Q: What surface of the target does this nanobody cover?

A: A mostly helical patch of a bacterial DUF3791 domain-containing protein, where aromatic and aliphatic side chains lie beside several charged ones. All structures and outcomes here are computed predictions, not laboratory measurements.

Q: The target sequence is: MNIDTVDFITYCIGNLSRKLNLCPKEVYHRLKSSGILSGYIIPSYDVLHTFGKDYLVEDLIDYMKEKGVIG

The starting binder is: QVQLVESGGGMVQPGGSLRLSCAASGFTGSALYMSWVRRAPGKGPEWVSVILQRSGGTSYADSVEGRFTISRDNAKNTLYLQMNSLKPEDTALYYCARFDEDPGGETSLYWGQGTQVTVSS

A model of the two together, with the target as the first chain:
């Protein structure tokens, strides 16, 4: 996994942490346990990094809700 | 079994418009996003536009922003690309792509066969 994808993961976690009021470690755990990290964020870097923050964060929050890892 | 079928391509003069469609069928899962990708002669693939299923958020390549609009009709399971103010450099084979999550949670990227757009006087 290249440095750009690692930076993007960190960016996603940081924005979700602020929006959900969860510490970054907890956000990471929920993204990992739901399969969103390995199945969506990582394989779709080329696509997802092109979105503005608000669209991206809203999409990830909705997906986390669908997976049941947030309310 | 799963299928993405593009249509709406053709020949058009510079400044013209076309609307591409992509009909999806056979999918048992849910799209995470759908997109248009184009391949111009002698060039590699270029992401043109993406629409996120959940948020409805859209993104465009700089070269097409302001001229192209991606949209989706969920009831018809169809993705659209409205292309206005077409230029010769928009000439390419346009593919529909779908990043899909099956009922078991596995994600995969699917492609159509493409529809040709030719912008020439």
């Amino acid at each position: 996994m290249n440095i750009d994808t690692v930076d993007f993961i960190t960016y996603c976690i940081g924005n979700l942490s602020r929006k959900l009021n969860l510490c970054p470690k907890e956000v990471y755990h929920r993204l990992k346990s739901s399969g969103i990290l390995s199945g969506y964020i990582i394989p779709s870097y080329d696509v997802l990094h092109t979105f503005g923050k608000d669209y991206l964060v809203e999409d990830l929050i909705d997906y986390m809700k669908e997976k049941g890892v947030i309310g | 079994q799963v299928q993405l079928v593009e249509s709406g391509g053709g020949m058009v003069q510079p400044g013209g418009s076309l609307r591409l469609s992509c009909a999806a069928s056979g999918f048992t899962g849910s799209a995470l996003y759908m997109s248009w990708v184009r391949r111009a002669p002698g060039k590699g693939p270029e992401w043109v536009s993406v629409i996120l299923q959940r948020s409805g958020g859209t993104s465009y390549a700089d070269s097409v922003e302001g001229r192209f609009t991606i949209s989706r009709d969920n009831a018809k399971n169809t993705l659209y690309l409205q292309m206005n103010s077409l230029k010769p450099e928009d000439t390419a084979l346009y593919y529909c792509a779908r990043f899909d999550e099956d009922p078991g949670g596995e994600t995969s990227l699917y492609w159509g066969q493409g529809t040709q757009v030719t912008v020439s006087s």

Numbering runs sequentially along each chain, not by an antibody scheme. Each mutant is built from and compared with the best design so far, called the reference.

In the binder's CDR1, Leu32 rests against target Tyr40 and Tyr63, while Gly57 in CDR2 grazes target Phe51 and Tyr55. With Leu32 to Tyr and Gly57 to Pro, would binding get stronger?

A: No, it is predicted to weaken sharply, and no reliable binding pose emerges. Tyrosine may crowd the target's rings, or proline may distort the loop, but their effects cannot be separated.

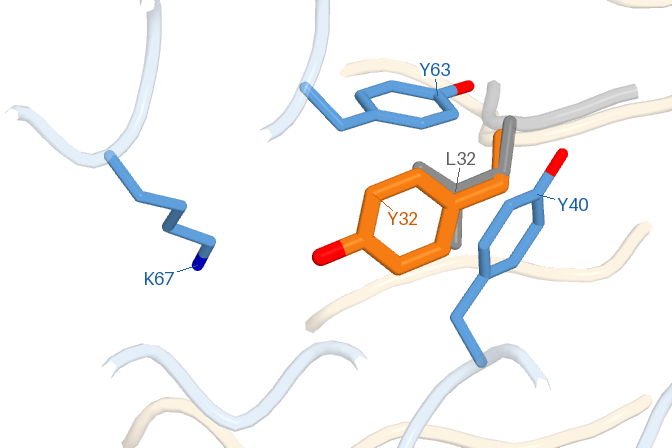
Leu32 to Tyr near target Tyr40, Tyr63 and Lys67, with the old side chain gray, the new one orange and target residues blue. The close-ups each come from a single predicted structure, whose polar contacts are dashed; some don't hold up in repeat predictions, and the text doesn't count them.

Q: Binder Met34 in CDR1 has no consistent contact with the target. Is complex formation favored or disfavored by Met34 to Leu?

A: Neither; the prediction is about the same. Leucine makes no consistent contact either, and the reference keeps methionine.

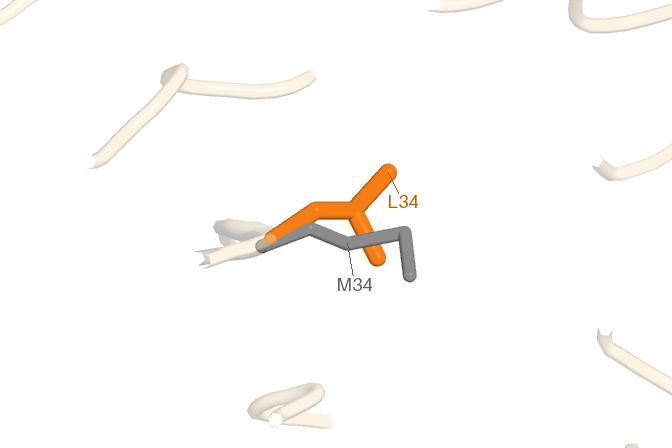
Met34 to Leu, with no target residue close enough to draw.

Q: Binder Tyr33 lies against target Tyr40, Ser44 and Val47, hydrogen bonding to the serine. Binder Arg54 touches target Asp62 and Tyr63 and forms a salt bridge with Glu66. Do Tyr33 to Leu and Arg54 to Asn strengthen or weaken the complex?

A: They weaken the predicted complex greatly, leaving the binder's placement uncertain. A ring, a hydroxyl and a positive charge disappear together, and any of them could matter.

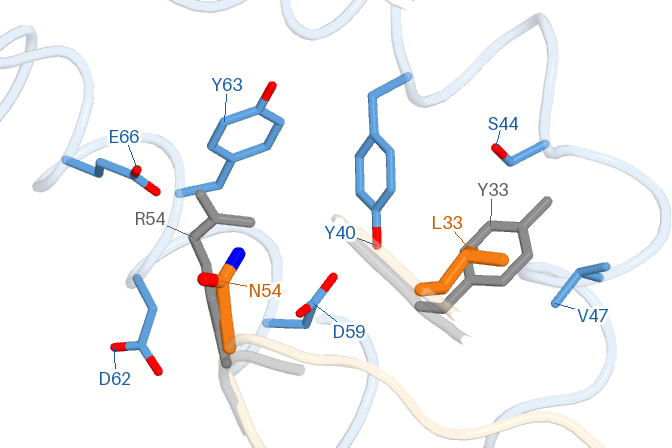
Tyr33 to Leu and Arg54 to Asn, with target residues including Tyr40, Ser44, Asp62 and Glu66.

Q: Binder Thr58 in CDR2 only brushes target Phe51 and Tyr55. Can the Thr58 to Trp mutant out-bind the reference?

A: No, the prediction is roughly a tie, so threonine stays. Tryptophan brushes the same two rings just as lightly, suggesting that its bulk is not directed into the interface.

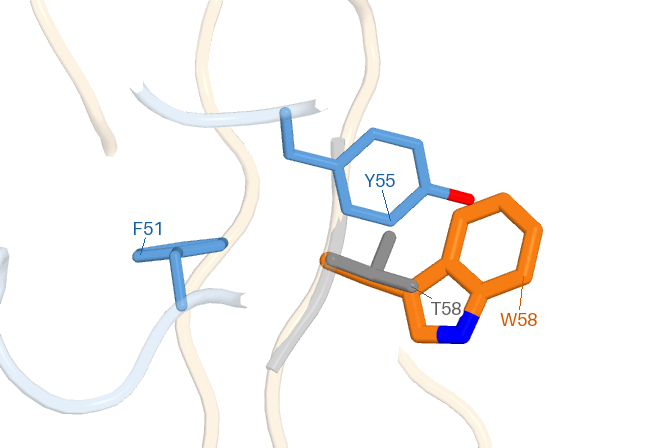
Thr58 to Trp beside target Phe51 and Tyr55.

Q: Binder Gly57 and Thr58 both skim those two target rings. If the binder carried Gly57 to Phe and Thr58 to Ile, would it bind more strongly?

A: Yes, predicted binding improves, and this mutant becomes the reference. Phe57 settles against target Phe51, Tyr55 and Glu58, while Ile58 hardly reaches Phe51. Binder Ser55 loses its packing against target Glu58 and Asp59. The new aromatic contacts plausibly outweigh that loss, though this pair does not isolate either substitution.

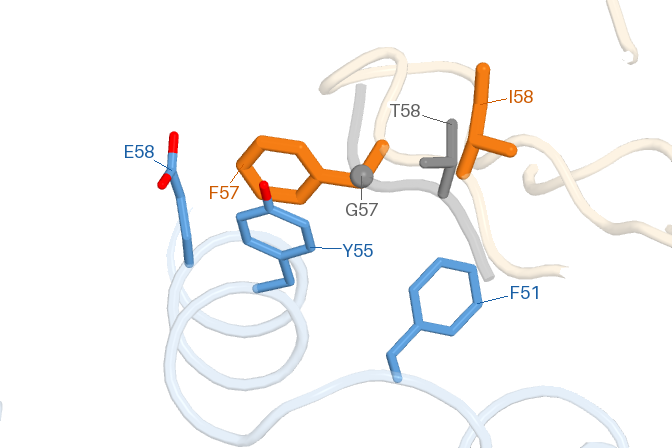
Gly57 to Phe and Thr58 to Ile beside target Phe51, Tyr55 and Glu58.

Q: Next to the lightly engaged Ile58, binder Ser59 touches target Phe51 and hydrogen bonds to both the backbone and side chain of target Thr50. Do Ile58 to Leu and Ser59 to Val favor or disfavor complex formation?

A: They strongly disfavor it in the prediction, which yields no dependable pose. Valine has no hydroxyl for those hydrogen bonds, a likely cost, although Leu58 may contribute.

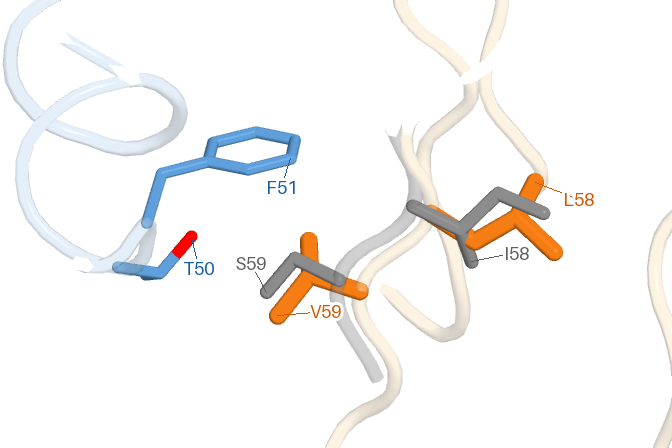
Ile58 to Leu and Ser59 to Val near target Thr50 and Phe51.

Q: Binder Leu52 in CDR2 presses against target Phe51 and Asp59, and Gly105 in CDR3 just reaches target Lys67. Can a mutant with Leu52 to Val and Gly105 to Ile out-bind the reference?

A: No, it is predicted to fall far short, with no clear placement on the target. Valine may be too short, or CDR3 may need the flexibility of glycine.

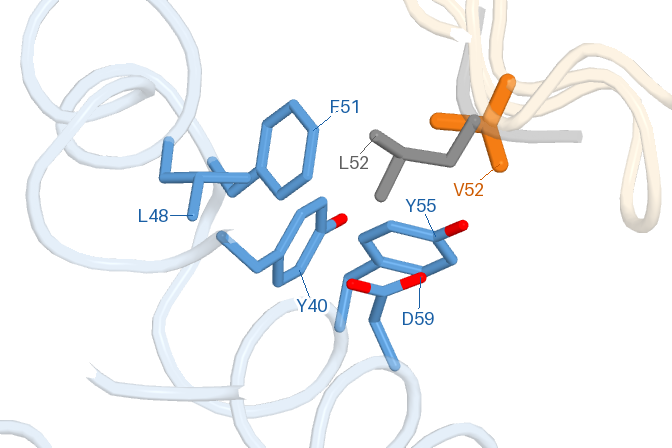
Leu52 to Val among target Tyr40, Leu48, Phe51, Tyr55 and Asp59.

Q: Binder Val50 in CDR2 sits against target Val47 and Phe51. Would Val50 to Ile make binding stronger?

A: No, computed binding is much weaker. Isoleucine touches the same two residues, so the contacts do not explain the drop. Perhaps there is too little room for the extra carbon.

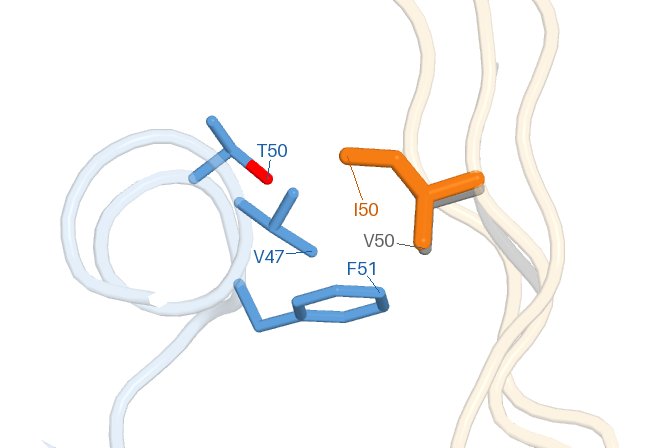
Val50 to Ile beside target Val47, Thr50 and Phe51.

Q: Binder Phe57 contacts target Phe51, Tyr55 and Glu58. Is complex formation favored or disfavored by Phe57 to Leu?

A: Heavily disfavored, according to the prediction. Leucine still meets both target rings but loses Glu58. Hydrophobicity alone seems insufficient here, and the reach and flat face of phenylalanine probably matter.

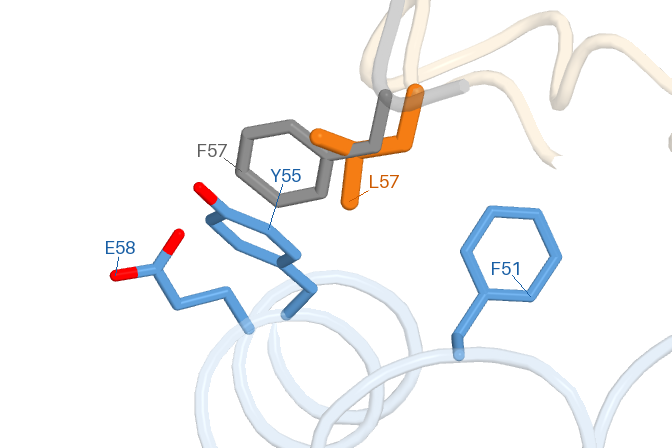
Phe57 to Leu beside target Phe51, Tyr55 and Glu58.

Q: Back in CDR1, binder Tyr33 contacts target Tyr40, Ser44 and Val47. Does Tyr33 to Leu alone strengthen or weaken the complex?

A: It weakens the modelled complex severely, and no trustworthy pose remains. This substitution is therefore damaging even with binder Arg54 intact, probably because leucine replaces neither the ring nor its hydrogen bond.

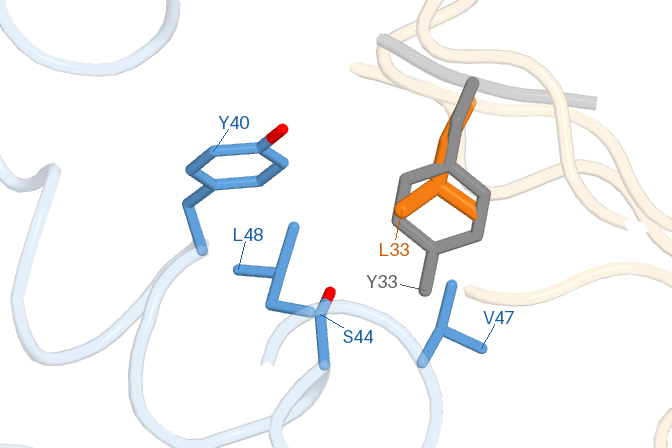
Tyr33 to Leu near target Tyr40, Ser44, Val47 and Leu48.

Q: Tyr33 to Phe keeps the binder's ring but removes the hydroxyl available to target Ser44. Can this mutant out-bind the reference?

A: No, its predicted binding is weaker. Phenylalanine retains target Val47 but loses Tyr40 and Ser44, including the hydrogen bond. The hydroxyl may help seat the whole ring.

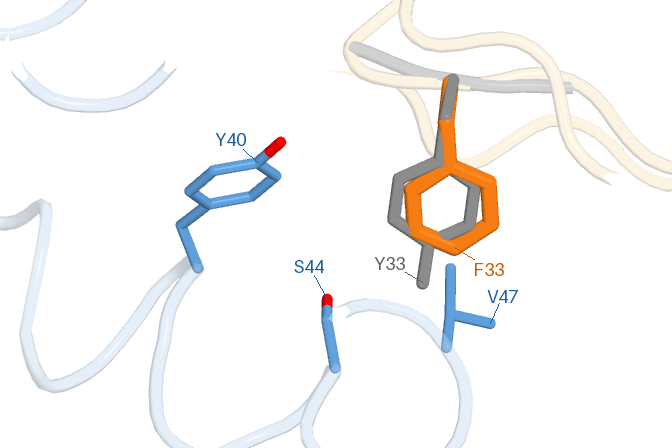
Tyr33 to Phe near target Tyr40, Ser44 and Val47.

Q: If the binder carried Tyr33 to Val, facing those same three target residues, would binding get stronger?

A: No, it is expected to weaken greatly, and the pose becomes uncertain. Both aliphatic replacements fare worse than phenylalanine, which suggests that the ring contributes as well as the hydroxyl.

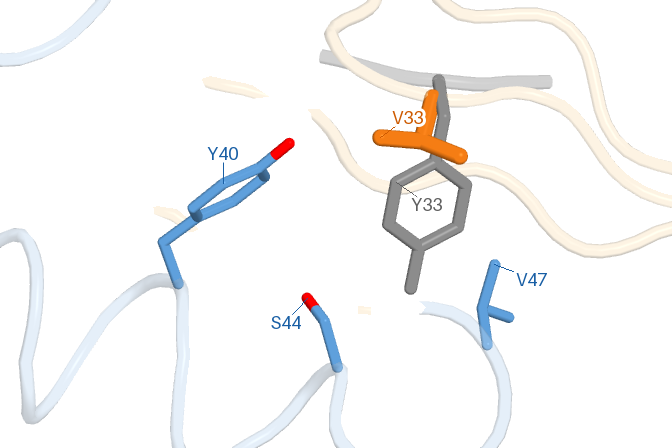
Tyr33 to Val near target Tyr40, Ser44 and Val47.

Q: Binder Leu32 leans on target Tyr40 and Tyr63. Does Leu32 to Met favor or disfavor complex formation?

A: The prediction strongly disfavors it and cannot place the binder reliably. Methionine is also hydrophobic, so these tyrosines may need the compact, branched shape of leucine.

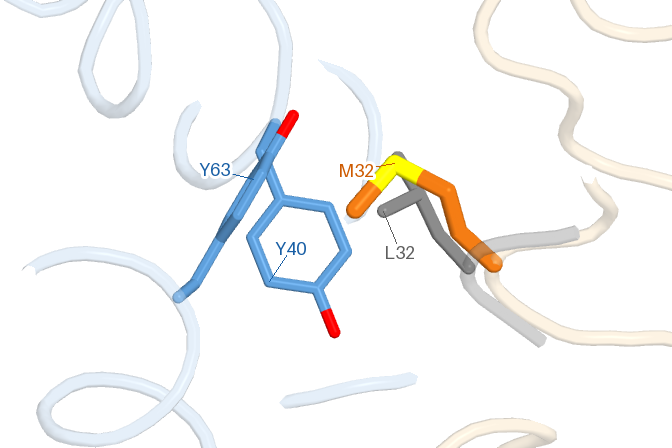
Leu32 to Met beside target Tyr40 and Tyr63.

Q: In the reference, binder Ser55 in CDR2 makes only glancing contact with target Asp59. Does Ser55 to Arg strengthen or weaken the complex?

A: It strengthens the predicted complex and joins Phe57 and Ile58 in the reference. Arg55 lies along target Glu58 and forms salt bridges with both Glu58 and Asp62. A long, positive side chain appears to suit this acidic helix face, reaching carboxylates that serine cannot.

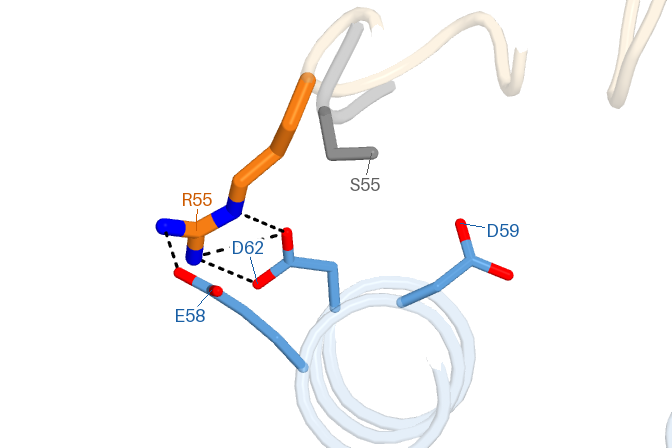
Ser55 to Arg near target Glu58, Asp59 and Asp62.

Q: Leu32 to Asp puts a charge where the binder's leucine meets target Tyr40 and Tyr63. Can that mutant out-bind the reference?

A: No, it falls far short in the prediction and has no convincing pose. Burying a carboxylate against aromatic rings is probably costly, and nearby target Asp59 may repel it.

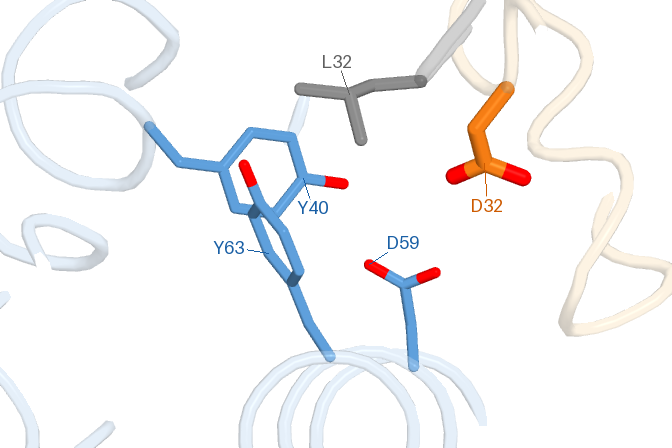
Leu32 to Asp, laid onto the earlier design's pose, near target Tyr40, Asp59 and Tyr63.

Q: Binder Leu52 touches target Phe51 and Asp59. Would binding get stronger with Leu52 to Ile?

A: No, it is predicted to become much weaker. Isoleucine keeps target Phe51 but loses Asp59. The two side chains are isomers, so the position of the branch probably decides the fit.

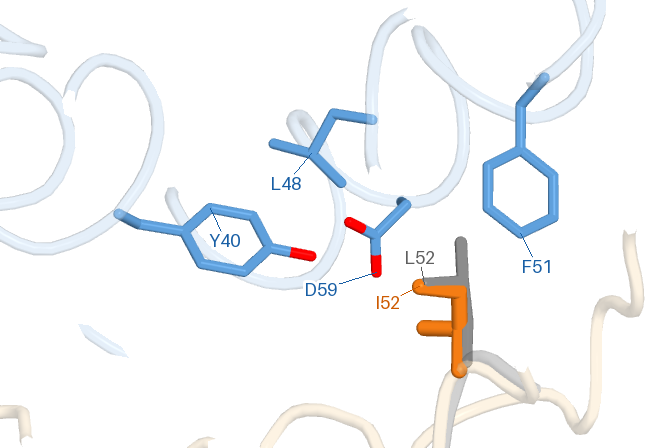
Leu52 to Ile among target Tyr40, Leu48, Phe51 and Asp59.

Q: Binder Arg54 touches target Asp62 and pairs with Glu66, while binder Arg55 pairs with target Glu58 and Asp62. Is complex formation favored or disfavored by Arg54 to Gly with Arg55 to Asn?

A: Strongly disfavored in the prediction, with no well-defined pose. Removing two positive charges opposite an acidic helix is the likely cause, although glycine could also loosen the loop.

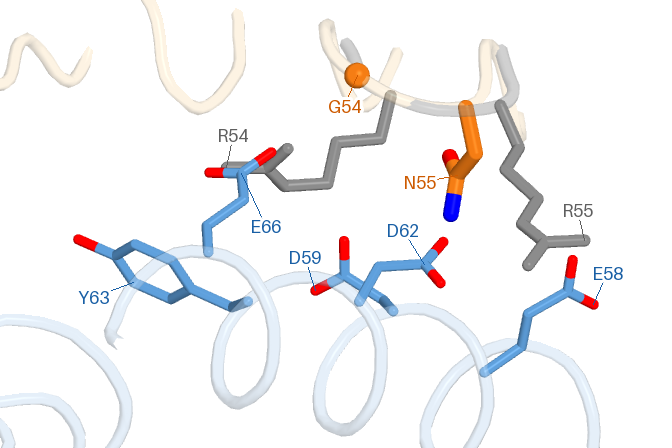
Arg54 to Gly and Arg55 to Asn near target Glu58, Asp59, Asp62, Tyr63 and Glu66.

Q: Does Arg55 to Asn alone, at the binder position bridging target Glu58 and Asp62, strengthen or weaken the complex?

A: It greatly weakens the computed complex. Asparagine only grazes target Asp59 and Asp62, and both salt bridges vanish. That supports the idea that this position benefits from charge and length.

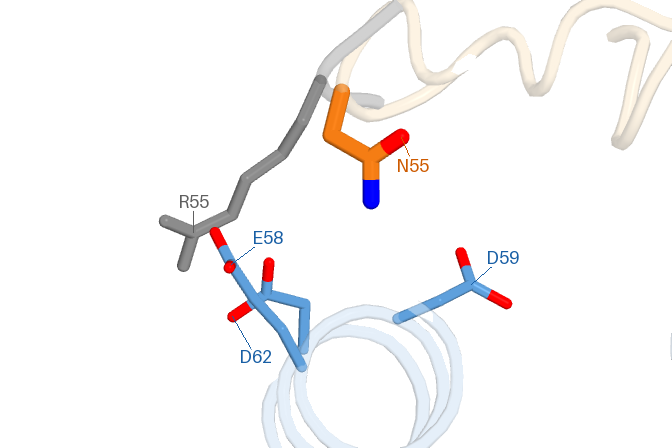
Arg55 to Asn near target Glu58, Asp59 and Asp62.

Q: Binder Met34 still makes no lasting contact with the target. Can the Met34 to Thr mutant out-bind the reference?

A: Yes, it is predicted to, and it becomes the reference. Threonine makes no lasting contact either, so the contacts do not explain the gain. A smaller, beta-branched residue might adjust neighboring binder Leu32 and Tyr33 in a way that leucine at position 34 does not.

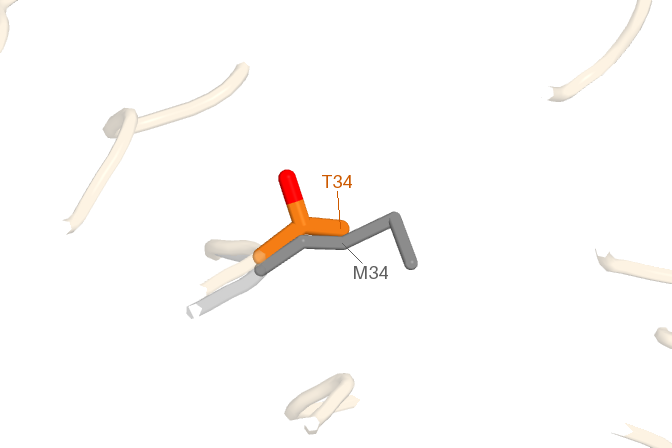
Met34 to Thr, with no target residue close enough to draw.

Q: Which design is best overall?

A: The one carrying Met34 to Thr, Ser55 to Arg, Gly57 to Phe and Thr58 to Ile. Its predicted binding is far better than that of the starting binder, and its interface is modelled with confidence.

Its sequence is: QVQLVESGGGMVQPGGSLRLSCAASGFTGSALYTSWVRRAPGKGPEWVSVILQRRGFISYADSVEGRFTISRDNAKNTLYLQMNSLKPEDTALYYCARFDEDPGGETSLYWGQGTQVTVSS

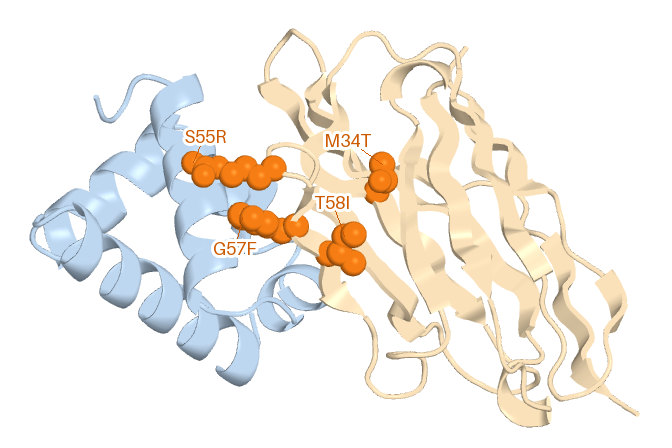
The whole final complex, with the target pale blue, the binder pale orange and side chains that differ from the start as orange spheres.

Q: What does this target want from a binder?

A: The predictions favor a closely fitted hydrophobic center: binder Leu32 against target Tyr40 and Tyr63, and binder Val50 and Leu52 around target Phe51. They prefer tyrosine at binder position 33, hydrogen bonded to target Ser44, and phenylalanine at 57, against target Phe51 and Tyr55. Binder Ser59 offers a hydroxyl to target Thr50, though its contribution is not isolated.

Opposite the acidic helix, they favor long, positive side chains. Binder Arg55 pairs with target Glu58 and Asp62, and binder Arg54, never substituted alone, pairs with target Asp59 and Glu66 in the final design. They also favor threonine at binder position 34, presumably for an indirect reason.

Binder Trp47 in the framework and Phe99, Glu101 and Thr107 in CDR3 complete the interface, but no mutant probes them. The predictions argue against losing the rings at binder positions 33 and 57, neutralizing 55, placing an acid at 32, or reshaping 32, 50 and 52, where even conservative substitutions are costly.